# A minibinder against a putative MarR regulator

The starting design is a helical minibinder of 78 residues, and its target is a putative MarR regulatory protein from Planotetraspora thailandica.

Target sequence: MYMQHMRDGETIAAQARRMALEVRRSCLGVRIGRLNRLVARRFEHALRPLGLSLAQVEVLGALVLIQDPARPADLVNLLAVERSTISRNLALLEKRGYVTTTKTSPTGRSQRVTVTAEGQSVLAHAEQAWAEAQRVVADQLGAHALPTLDAWLEKLASSDEEGYPSP

Starting binder: MNLRLAYLIFRKAPRKLIDEFKELNAKGGPSKEEVRKFKEKLVKEGGLNEAQAQVVVDSAETFKRNPEKMRRFFRLFD

The binder's first helix lies against target Leu65, Ile66, Asp74, Asn77 and Leu78, and meets Tyr164 and Pro165 in the target's tail. Its fourth and fifth helices add hydrogen bonds, salt bridges and further contact with Tyr164.

All structures here are computed, and every statement about binding rests on a prediction, not a measurement. Each candidate makes one substitution in the incumbent, the best design so far, and is compared with it.

## Thr62Val

Binder Thr62, in the fourth helix, only grazes target Glu154. With valine, predicted affinity is essentially unchanged, and the starting design remains the incumbent. Valine, similar in shape but lacking the hydroxyl, makes the same marginal contact.

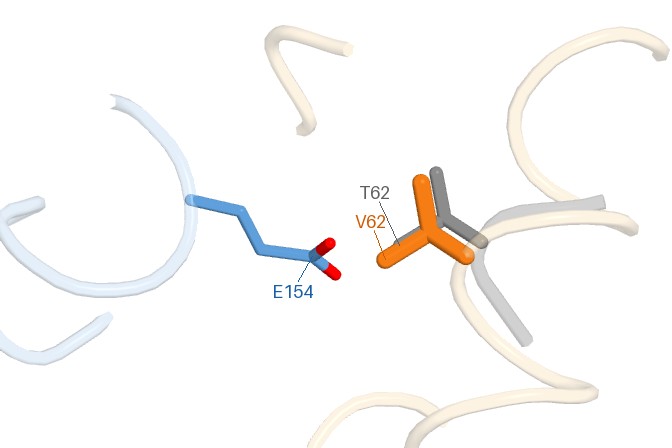
Thr62Val beside target Glu154, with the old side chain gray, the new one orange and target residues blue. These views use one predicted model apiece and draw its polar contacts as dashes; the text follows the consensus of the predictions, so the two can differ.

## Arg11Lys

In the binder's first helix, Arg11 hydrogen-bonds to the backbone of target Ser166. The lysine candidate scores level with the incumbent and is set aside. Lysine finds no lasting partner, which suggests that the original bond contributes little.

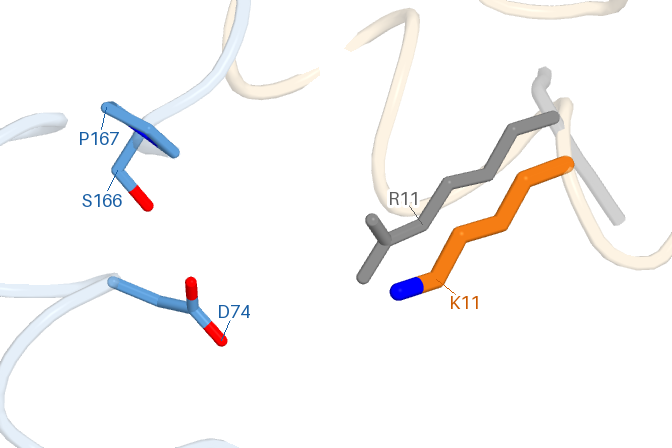
Arg11Lys with target Asp74, Ser166 and Pro167.

## Arg4Tyr

Binder Arg4, also in the first helix, rests against target Asn77, Leu78, Tyr164 and Pro165. The tyrosine candidate is a better predicted binder and becomes the incumbent.

Tyr4 keeps those neighbours, adds contact with Gly163 and Asp74, and hydrogen-bonds to Asp74, although binder Leu8 loses touch with Pro165. A rigid ring with a polar tip probably suits this partly nonpolar, partly polar site better than a flexible charged chain.

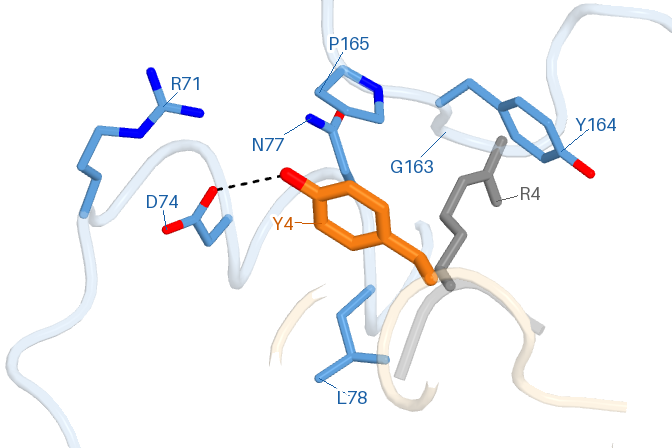
Arg4Tyr among target Arg71, Asp74, Asn77, Leu78, Gly163, Tyr164 and Pro165.

## Glu68Arg

Glu68, in the binder's fifth helix, has no stable contact with the target. Reversing its charge makes no appreciable difference to predicted affinity, and the incumbent stays. Arginine likewise engages nothing consistently.

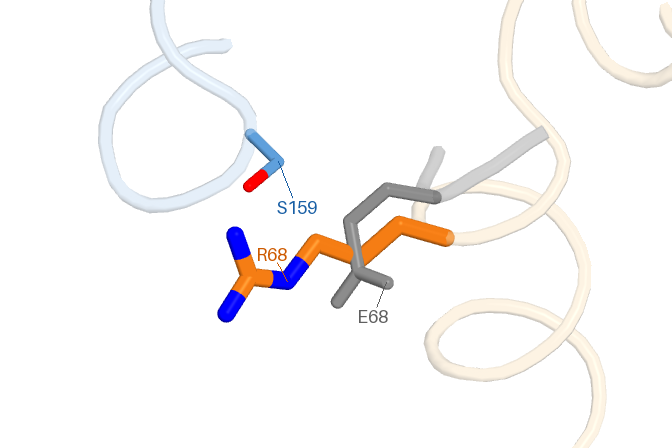
Glu68Arg near target Ser159.

## Gln52Val

From the binder's fourth helix, Gln52 hydrogen-bonds to the backbone of target Leu65 and to Gln67. Valine is strongly disfavored by the calculation and is discarded. The candidate cannot be placed on the target with confidence. Valine's short, nonpolar side chain can form neither bond, a likely cause of the loss.

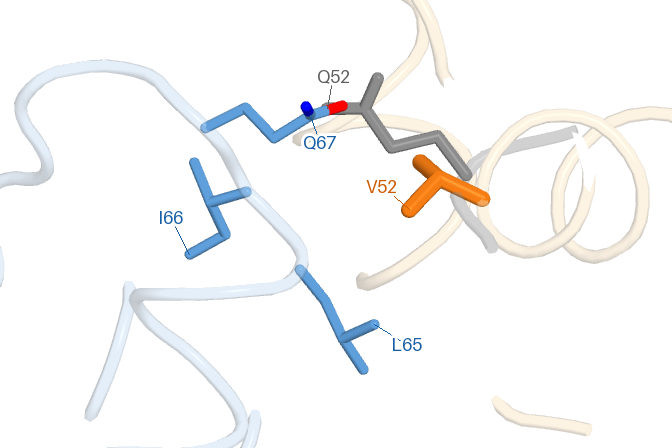
Gln52Val beside target Leu65, Ile66 and Gln67.

## Lys12Val

Lys12, in the loop after the binder's first helix, brushes target Ile66, Gln67 and Asp68 in the incumbent. Predicted affinity is lower with valine, so lysine stays. Val12 lies against Asp68 but cannot complement its negative charge. Lysine forms a salt bridge there in the starting design, so the missing attraction may be responsible.

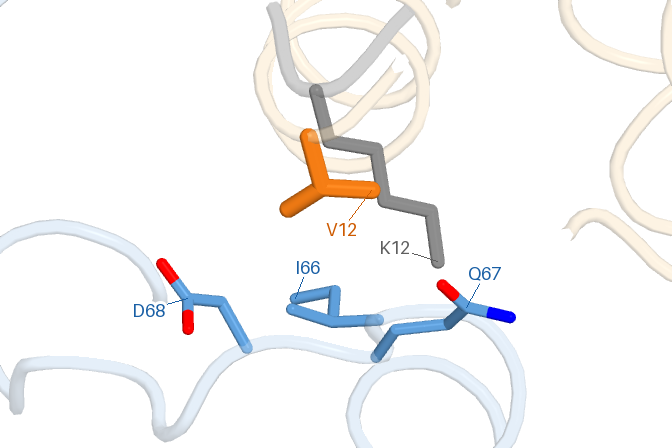
Lys12Val with target Ile66, Gln67 and Asp68.

## Leu3Gln

Near the start of the binder's first helix, Leu3 makes glancing contact with target Glu162 and Tyr164. The calculation rates glutamine about equally, and it is not adopted. Gln3 holds no persistent contact, while binder Leu76 gains one with target Pro167. Leucine apparently supplies little here.

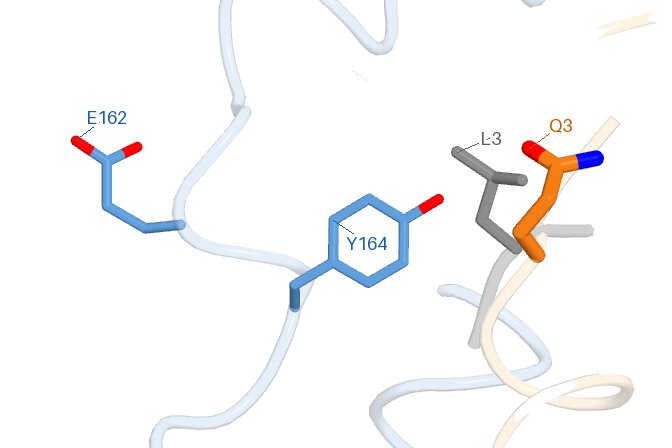
Leu3Gln near target Glu162 and Tyr164.

## Arg72Lys

Binder Arg72, in the fifth helix, forms a salt bridge with target Asp160 and leans on Tyr164. The lysine candidate is a comparable predicted binder, leaving the incumbent in place. It retains the Tyr164 contact without the salt bridge, so that ion pair seems dispensable.

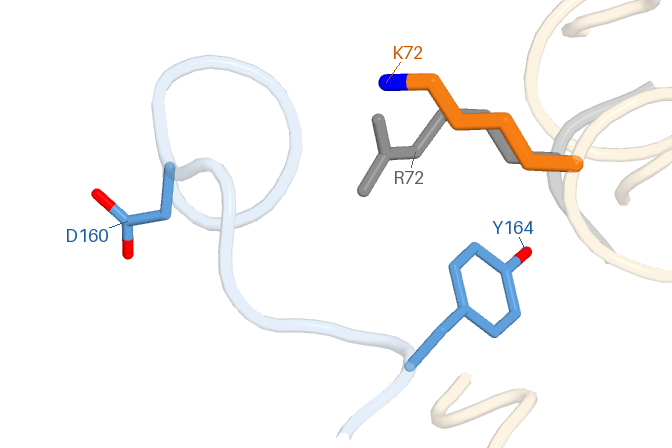
Arg72Lys with target Asp160 and Tyr164.

## Asp78Glu

Asp78 ends the binder chain and lies clear of the target. Glutamate leaves predicted affinity about where it was and is not retained. It too stays out of contact, and closer packing elsewhere, between binder Leu3 and target Tyr164, brings no evident benefit.

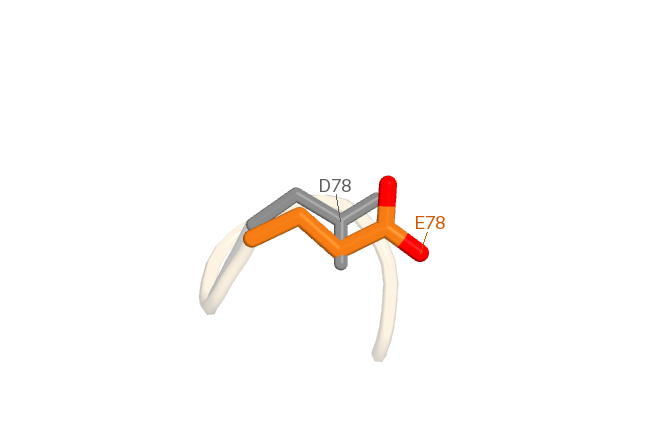
Asp78Glu, with no target residue near enough to draw.

## Leu3Pro

Binder Leu3 still only skims target Glu162 and Tyr164. The proline candidate scores above the incumbent and replaces it, carrying Tyr4 forward.

Pro3 settles against Tyr164. Proline rings often pair well with aromatic side chains, and proline's constrained backbone is readily accommodated at the start of a helix. Either property could explain why it helps where glutamine does not.

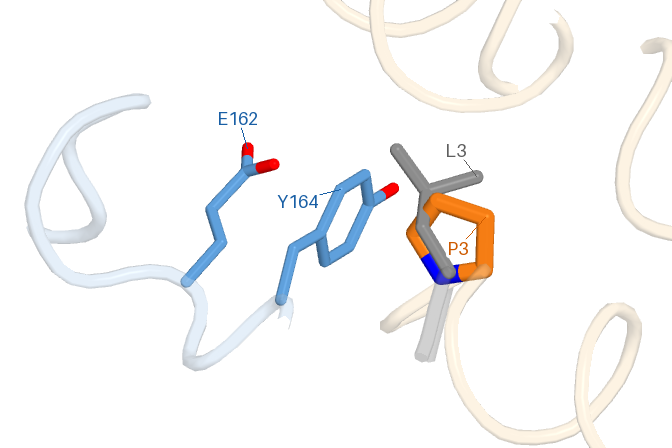
Leu3Pro near target Glu162 and Tyr164.

## Gln52Lys

In the new incumbent, binder Gln52 keeps its hydrogen bonds to the target's Leu65 backbone and Gln67. Lysine gives a much poorer predicted binder and is rejected.

Lys52 still bonds to Gln67, but not to the Leu65 backbone. Binder Leu5 also loses Ile66 and binder Ile9 loses Leu65, and a new salt bridge from binder Arg11 to target Asp74 does not compensate. Taken with the valine result, this suggests that glutamine's amide helps seat the neighbouring hydrophobic contacts.

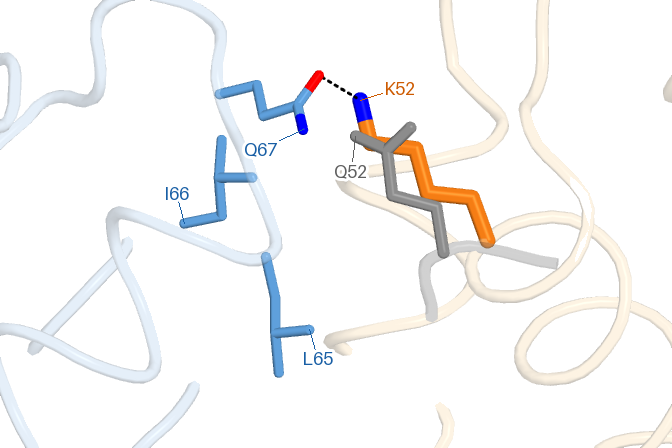
Gln52Lys beside target Leu65, Ile66 and Gln67.

## Leu5Lys

Leu5, in the binder's first helix, nestles against target Ile66 and Leu78. With lysine, predicted affinity is far lower, and leucine is kept. No reliable binding arrangement emerges, plausibly because burying a charge among these nonpolar side chains is costly.

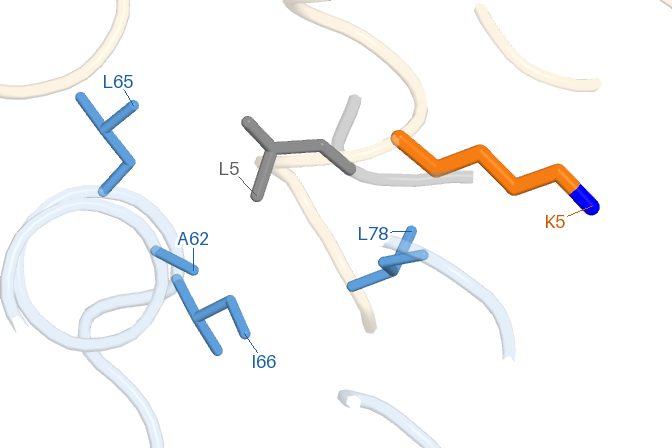
Leu5Lys among target Ala62, Leu65, Ile66 and Leu78.

## Thr62Val with Pro3 and Tyr4 in place

Binder Thr62 now has no regular contact with the target. The valine candidate again scores alongside the incumbent and is not taken up. Val62 makes no steady contact either, consistent with a peripheral position.

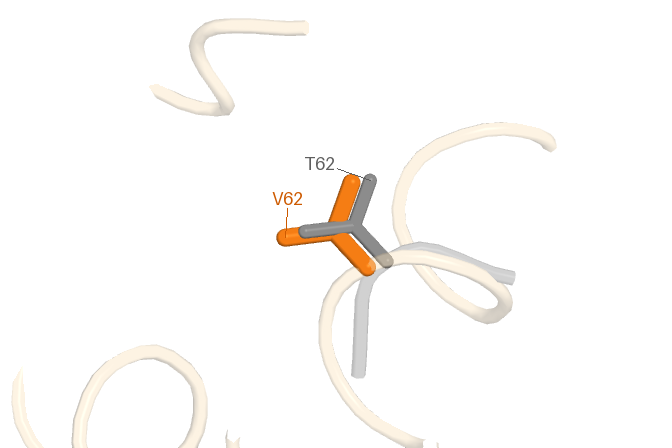
Thr62Val, with no target residue within drawing range.

## Lys12Gln

In this incumbent, binder Lys12 lies against target Asp68 and forms a salt bridge with it. The glutamine candidate scores below the incumbent and is dropped. Gln12 scarcely reaches Asp68. Since both a polar and a nonpolar neutral replacement lower predicted affinity, the positive charge is probably what matters.

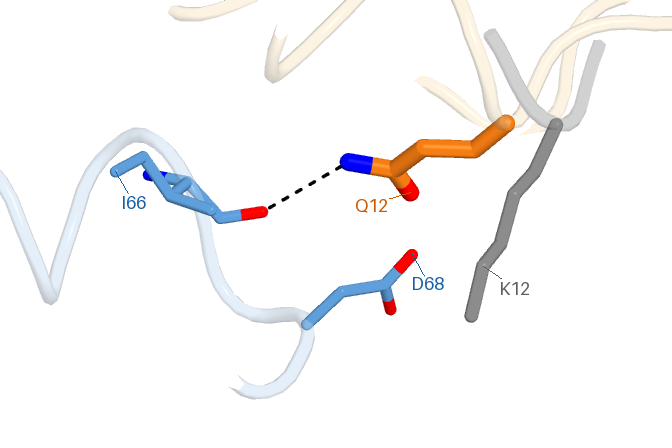
Lys12Gln with target Ile66 and Asp68.

## Leu5Val

Binder Leu5 spans target Ile66 and Leu78. The calculation heavily disfavors valine, and the incumbent stands. Val5 touches Leu78 but no longer Ile66. Together with the lysine result, this implies that the site needs both nonpolar character and sufficient reach.

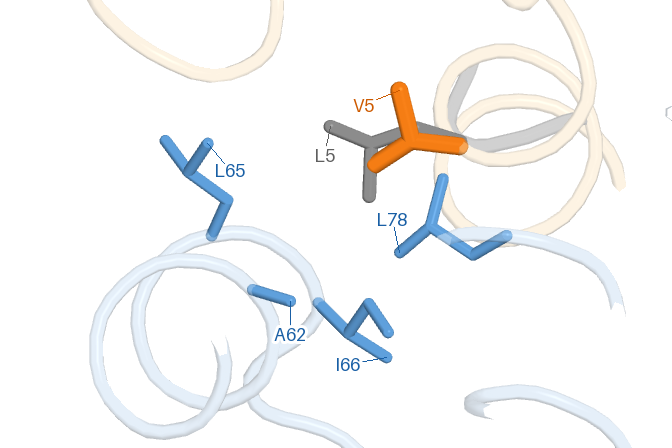
Leu5Val among target Ala62, Leu65, Ile66 and Leu78.

## The final design

The best design overall carries Arg4Tyr and Leu3Pro. Its predicted affinity is far higher than that of the starting design, and its interface is modelled with confidence.

Final binder: MNPYLAYLIFRKAPRKLIDEFKELNAKGGPSKEEVRKFKEKLVKEGGLNEAQAQVVVDSAETFKRNPEKMRRFFRLFD

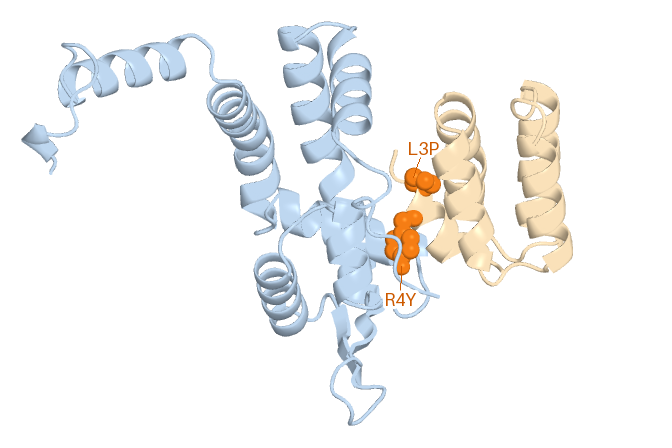
The final complex, with the target pale blue, the binder pale orange and the side chains at Pro3 and Tyr4 as orange spheres.

## What this target wants from a binder

The predictions favor a hydrophobic contact with target Ile66 and Leu78, supported by specific polar groups. Binder positions 5 and 52 are the most sensitive of those tested. Position 5 calls for leucine's nonpolar reach, and position 52 for glutamine, bonded to both the Leu65 backbone and Gln67.

The calculation also prefers tyrosine at binder position 4, where it combines broad packing with a hydrogen bond to target Asp74. It favors proline at position 3 against Tyr164, and a positive charge at position 12 facing Asp68. Binder Leu8, Ile9, Val55, Arg65 and Leu76 also contact the target in the final model, but their importance is untested.

The changes to avoid, by these predictions, are shortening or charging position 5, losing the backbone bond from position 52, and neutralizing position 12. The substitutions tried at binder positions 11, 62, 68, 72 and 78 have little computed effect, even where they remove a hydrogen bond or a salt bridge.